The surface this nanobody covered lay where the two ends of the target chain came together, joining a largely hydrophobic patch on the C-terminal helix with the N-terminal segment and a nearby acidic loop. The target was a GNAT family N-acetyltransferase from Actinomycetes, possibly just one domain of the protein. All structures here were computed, and every verdict on binding came from a prediction about the interface, never a measurement.

Target sequence: MEPVEINAGTWYLRALRADDRVDDRPALADLGEHRADYVSALAAQWDSDALYSWAVCEPTTGELLAEVTLDPATRTVTTRARPGHEQAGQTGADAVQRFAAAMLG

Starting nanobody: QVQLVETGGGLVQAGGSLRLSCATSGFTVSRRIMGWYRQAPGKERELVASISKKGGTFYADSVKGRFTISRDNAKNTISLEMNSLKPDDTAVYYCNILRGRELRRSNWGQGTQVTVSS

Structure prediction before any mutation:
Amino acid sequence: MEPVEINAGTWYLRALRADDRVDDRPALADLGEHRADYVSALAAQWDSDALYSWAVCEPTTGELLAEVTLDPATRTVTTRARPGHEQAGQTGADAVQRFAAAMLG
Amino acid sequence: QVQLVETGGGLVQAGGSLRLSCATSGFTVSRRIMGWYRQAPGKERELVASISKKGGTFYADSVKGRFTISRDNAKNTISLEMNSLKPDDTAVYYCNILRGRELRRSNWGQGTQVTVSS
Repeated sequence: MEPVEINAGTWYLRALRADDRVDDRPALADLGEHRADYVSALAAQWDSDALYSWAVCEPTTGELLAEVTLDPATRTVTTRARPGHEQAGQTGADAVQRFAAAMLG
Repeated sequence: QVQLVETGGGLVQAGGSLRLSCATSGFTVSRRIMGWYRQAPGKERELVASISKKGGTFYADSVKGRFTISRDNAKNTISLEMNSLKPDDTAVYYCNILRGRELRRSNWGQGTQVTVSS
């Protein structure tokens, strides 16, 4: 499907980006994710409904604080948070679980 | 040919109500996950509400308790009842299928404008 933005209280959730306006790759490196094609691979997975992925963003800066993924086949939600941002990751994961329950159930 | 036609927008004062309608053709709404999106000028399009094949609903936090999505299978339509409207609800509203590879090729309707004055 086309990527879906989700508001989760203080946080907003968007697709991951690696373009000239927004580049999530430095934050992803902080999570241990270094693959050069990672963001483009996530975009292809959105398009094929194979996996959905969100950046949990600081609303003022747009900085990726955590990554949340949803496997639509298993309804499994997984999160990776940067150090000190575990609450942002959990809040984002809870919002994605509500989305999954409503949309995939 | 899939077609989606949004109607029911207009100018309304804050605190007012509107009901949007989405007429569909080329598919059966009860066999798809359907949603309402909105796009304000200079912002990305956002999902506002959705309805699953089994009638389960999802709402964005900004509209929860104020908006209600519904489906009429006999008319092949979905609707959005919008209450307690705020200036921040001002946007073009679109309906679409949430999942389906064939529909990701930019078959969005023209949308319907909702303008909420203070």

Residues are numbered sequentially along each chain, without an antibody numbering scheme. At the start, the binder's CDR2 covered the target's Phe99, Ala102, Met103 and Gly105, while framework residue Leu47 rested on the target's Val4. CDR3 reached the target's Met1, Asp49, Tyr52 and Met103. Each variant was compared with the parent sequence, meaning the best design up to that point.

The I33Y variant ranked lower than the starting sequence. The binder's Ile33, in CDR1, had only grazed the target's Met103, and with tyrosine there the complex could not be modelled reliably. A rigid ring with a polar tip may have been too bulky for the space beside that methionine.

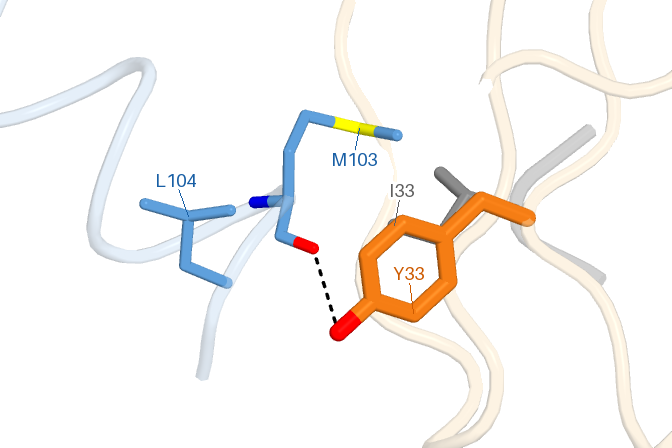
I33Y near the target's Met103 and Leu104, with the old side chain in gray, the new one in orange and target residues in blue. In every panel, a dashed line is a polar contact in that particular model; the text goes by what most predictions agree on, which may be fewer bonds.

With G56N, in CDR2, predicted binding was stronger. Glycine had made only slight contact with the target's Ala102, whereas asparagine lay against it and hydrogen-bonded to its backbone. Carbonyls at the end of a helix often lack partners, so an amide plausibly suited this spot. Although the binder's Ser50 lost its packing against the target's Met103, this variant became the parent sequence.

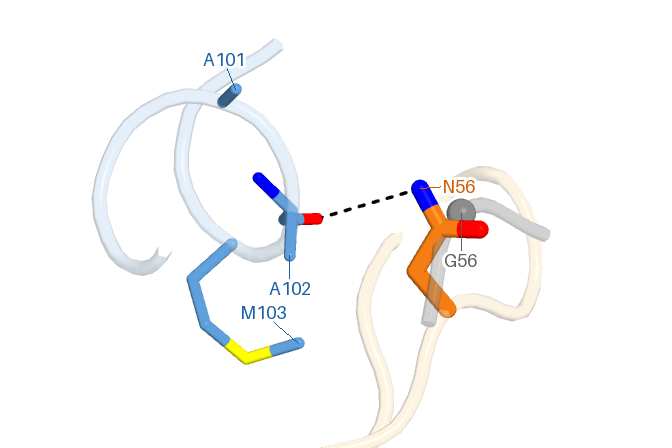
G56N with the target's Ala101, Ala102 and Met103.

Next door in CDR2, T57I weakened predicted binding. Thr57 had brushed the target's Met103, and the isoleucine variant gave no dependable pose. So marginal a contact did little to explain the result, and threonine stayed.

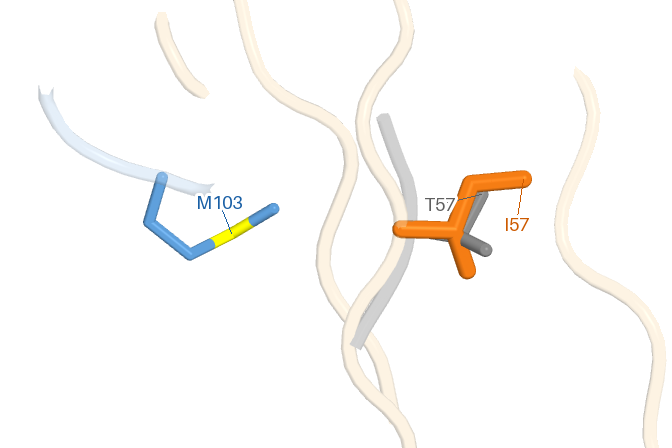
T57I laid onto the earlier design's pose, beside the target's Met103.

F58V ranked far lower than the parent sequence. The ring of Phe58, in CDR2, had been nestled among the target's Val4, Ile6, Phe99 and Met103, bridging the N-terminal segment and the C-terminal helix. With valine, the binder could not be placed with confidence. Valine is also hydrophobic, but it was probably too short to span both parts of the patch.

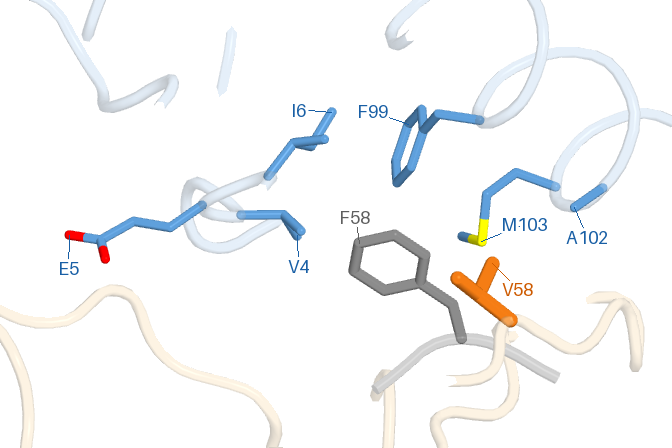
F58V with the target's Val4, Glu5, Ile6, Phe99, Ala102 and Met103.

Predicted binding was much weaker with I33V. In the current parent sequence, the CDR1 isoleucine sat against the target's Met103, and trimming it by one carbon left the pose uncertain. Together with the tyrosine result, this suggested a position sensitive to both size and shape.

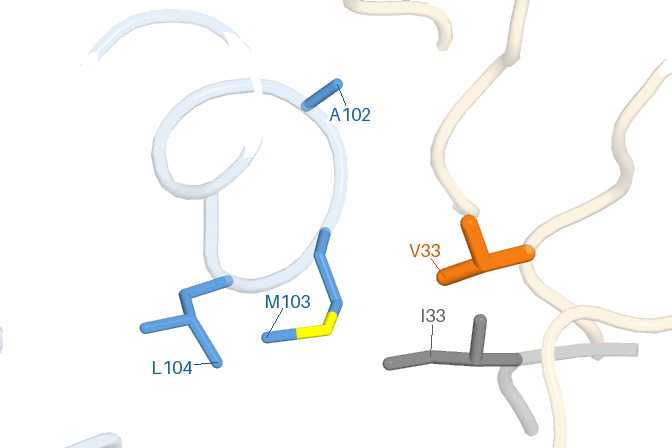
I33V with the target's Ala102, Met103 and Leu104.

L98M, in CDR3, made predicted binding much stronger. Leu98 had been in light contact with the target's Met1 and Asp49, and methionine made similarly light contact with Met1 and Val4. Elsewhere, the binder's Arg99 settled against the target's Met1, while its Tyr37 came away from the target's Glu2. A flexible, unbranched side chain may have let CDR3 fit the N-terminus better, though these modest changes did not account for so large a gain. The new parent sequence carried G56N+L98M.

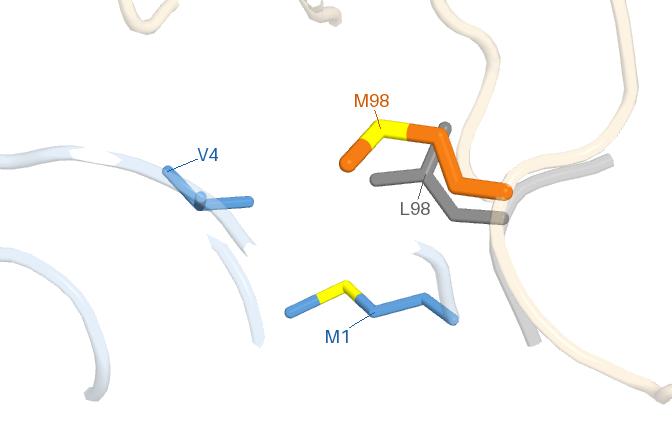
L98M with the target's Met1 and Val4.

The R104S variant ranked far lower. Arg104, in CDR3, had lain against the target's Met1 while forming a salt bridge with the target's Asp47 and a hydrogen bond to that residue's backbone. The serine variant yielded no trustworthy model of the complex. Short and uncharged, serine presumably could replace neither arginine's reach nor its attraction to the acidic side chain.

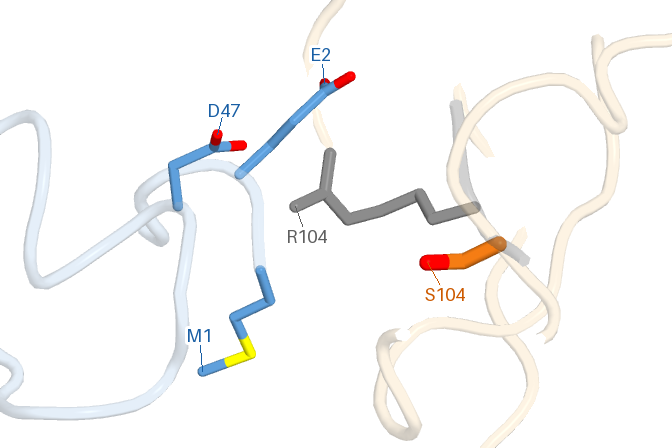
R104S laid onto the earlier design's pose, with the target's Met1, Glu2 and Asp47.

K54Q, in CDR2, left predicted binding much weaker. Lysine had rested on Gly105, the last residue of the target chain, and glutamine hardly reached it. The binder's Arg104 also lost its hydrogen bond to the backbone of the target's Asp47. A positive charge may have been useful near the end of the helix, but lysine had shown no salt bridge, so its length could have mattered as well.

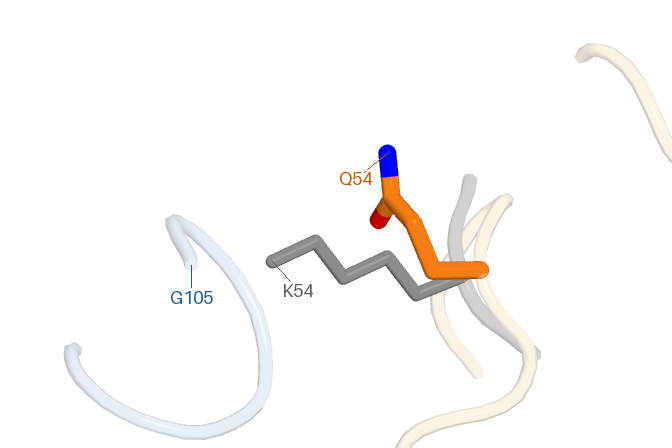
K54Q beside the target's Gly105.

With S50D, also in CDR2, the design ranked lower. Ser50 had just skimmed the target's Met103. Aspartate formed a salt bridge with the target's Arg98, but the binder adopted a different pose. A charge was probably unwelcome beside the hydrophobic patch, and the new ion pair did not appear to make up for leaving the earlier arrangement.

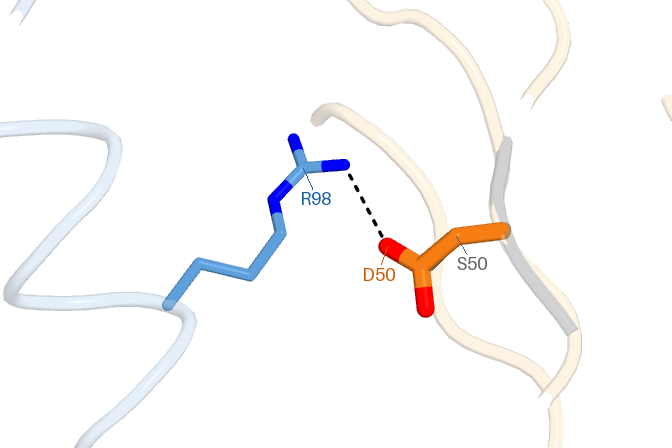
S50D and the target's Arg98, with the old binder laid onto the new pose.

I33L strengthened predicted binding. Where the CDR1 isoleucine had pressed against the target's Met103, leucine made light contact with Met1, Met103 and Leu104. The two side chains are the same size, but leucine branches farther from the backbone. That shape may have let it reach toward both ends of the target chain without tyrosine's bulk. The substitution was kept, making the parent sequence I33L+G56N+L98M.

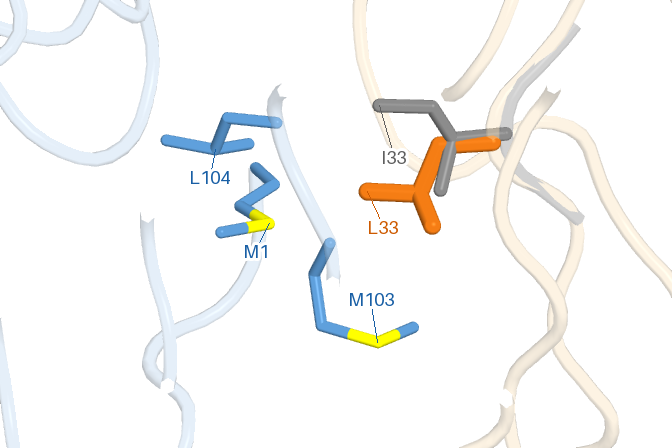
I33L with the target's Met1, Met103 and Leu104.

G100S, in CDR3, ranked far below this parent sequence. The backbone of Gly100 had hydrogen-bonded to the target's Asp49, whereas serine held no consistent contact and the pose shifted. The binder's Arg45 lost its salt bridge with the target's Glu2, and its Ser52 lost both a hydrogen bond to the backbone of Ala102 and packing against Met103. The binder's Leu33 moved onto the target's Met103, but its Glu44 came up against the target's Glu5, putting like charges together. Glycine may have allowed a loop conformation that serine could not easily adopt.

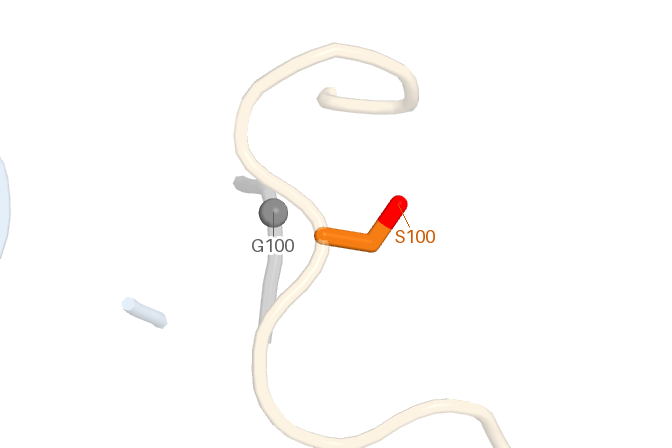
G100S with the old binder laid onto the new pose, and no target residue close enough to be drawn.

T57I, tried again in the current parent sequence, made predicted binding much weaker. Threonine's faint contact with the target's Met103 gave way to an equally faint one between isoleucine and Ala102, and the pose shifted. Although the binder's Leu33 closed in on Met103, its Ser52 lost packing there, and both Ser52 and Asn56 lost their hydrogen bonds to the target's Ala102 backbone. Since isoleucine had fared worse in both backgrounds, threonine's smaller size or hydroxyl may have helped position CDR2.

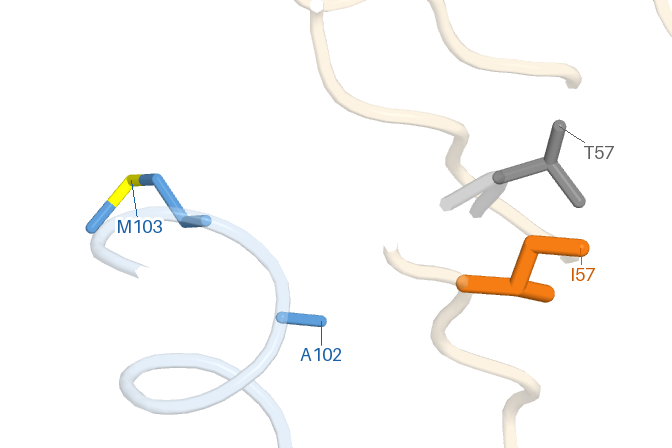
T57I with the target's Ala102 and Met103.

S50M left the ranking about unchanged. Serine had been at the fringe of the target's Met103, while methionine fitted against Phe99, Ala102 and Met103, and the binder's Leu33 also gained packing there. However, the pose shifted. The binder's Arg45 lost its salt bridge to the target's Glu2, its Ser52 came off Met103, its Asn56 lost the hydrogen bond to Ala102, and its Glu44 ran up against the like-charged Glu5. The hydrophobic patch seemed to accept methionine better than aspartate, but gains and losses apparently cancelled, and serine was retained.

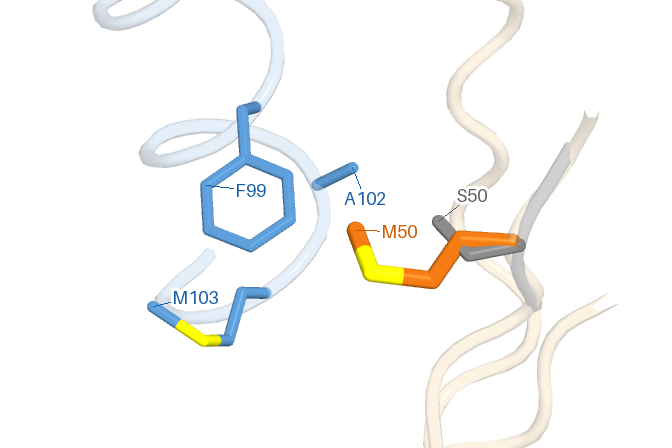
S50M with the target's Phe99, Ala102 and Met103, and the old binder laid onto the new pose.

For L33A, predicted binding was much weaker. Leucine's contacts with the target's Met1, Met103 and Leu104 had been light, yet cutting it back to a methyl group left no convincing pose. Alanine, like valine, was probably too short to fill the space between CDR1 and the helix.

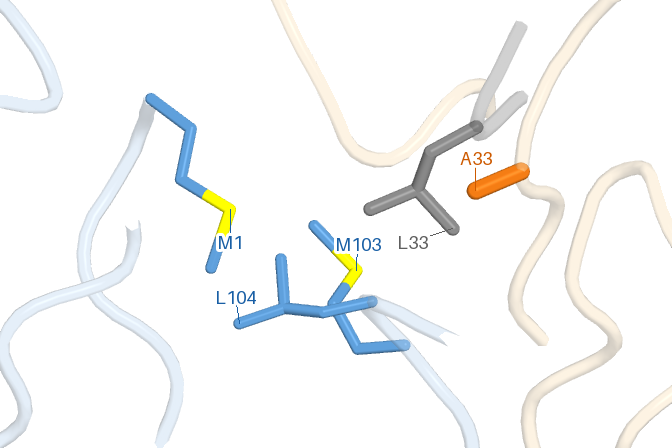
L33A with the target's Met1, Met103 and Leu104.

R101H, in CDR3, lowered the ranking. Arginine had lain along the target's Asp47 and formed a salt bridge with it, while histidine offered only a hydrogen bond to the same residue. The binder's Asp61 also lost its packing against the target's Asn7. Histidine is shorter and mostly uncharged at neutral pH, which likely made it a poorer partner for aspartate.

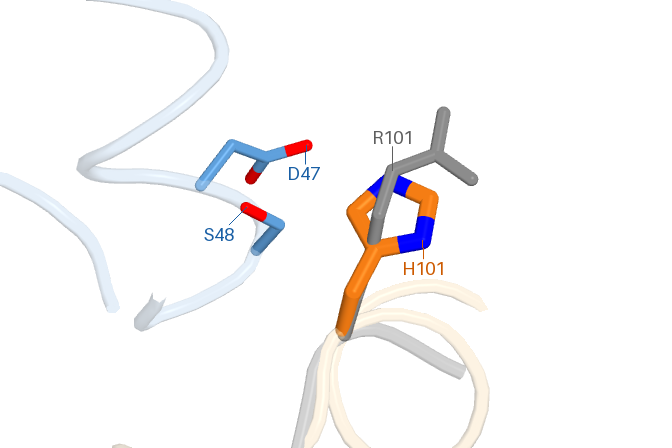
R101H with the target's Asp47 and Ser48.

The S52T variant, in CDR2, ranked far lower. Ser52 had hydrogen-bonded to the backbone of the target's Ala102 while tucked against Met103, and with threonine no reliable pose emerged. The hydroxyl was preserved, so the added methyl group may have crowded a tight spot or turned the hydroxyl away from its partner.

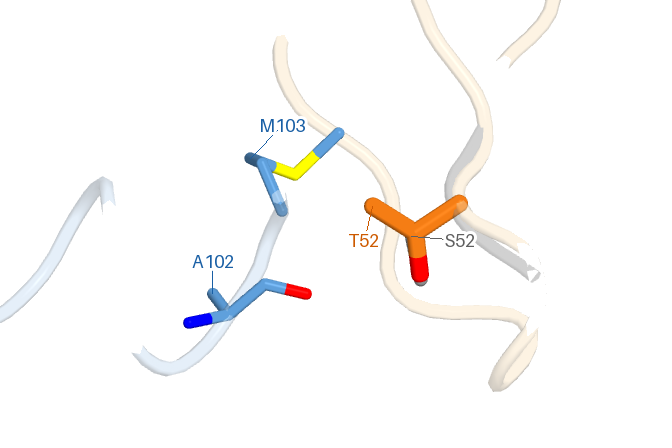
S52T laid onto the earlier design's pose, with the target's Ala102 and Met103.

The best design overall was I33L+G56N+L98M. It ranked far higher than the starting nanobody, and its interface was predicted with confidence.

Final nanobody: QVQLVETGGGLVQAGGSLRLSCATSGFTVSRRLMGWYRQAPGKERELVASISKKGNTFYADSVKGRFTISRDNAKNTISLEMNSLKPDDTAVYYCNIMRGRELRRSNWGQGTQVTVSS

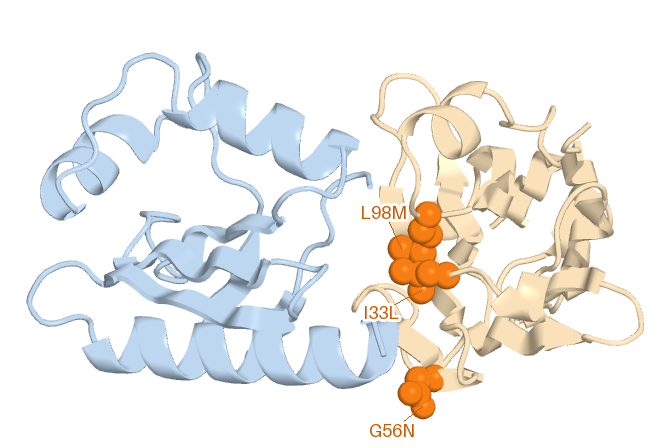
The whole final complex, with the target in pale blue, the binder in pale orange and the side chains that differ from the start as orange spheres.

At the target's C-terminal helix, the predictions favored a close fit combining hydrophobic packing with backbone hydrogen bonds. On the binder, that meant a large aromatic side chain at position 58, spanning the target's Val4, Phe99 and Met103, and leucine at 33. It also meant a small serine at 52 and an asparagine at 56, both bonded to the target's Ala102 backbone, with lysine at 54 against the target's Gly105.

Around the target's N-terminus and acidic residues, the predictions favored a flexible methionine at binder position 98, glycine at 100 and arginines at 101 and 104, which paired with the target's Asp47. In the final model, the binder's Arg105 joined them there, its Arg99 engaged the target's Asp49 and Tyr52, and its framework residues Arg45, Leu47 and Asp61 met the target's Glu2, Val4 and Asn7, respectively. None of these additional positions was tested by substitution.

The predictions argued against shrinking the binder's hydrophobic side chains at 33 or 58, removing positive charge at 54, 101 or 104, and adding bulk at 52, 57 or 100. Tyrosine at 33 and aspartate at 50 were also disfavored. New contacts brought no predicted gain when they came with a shifted pose that gave up hydrogen bonds to the end of the target's helix.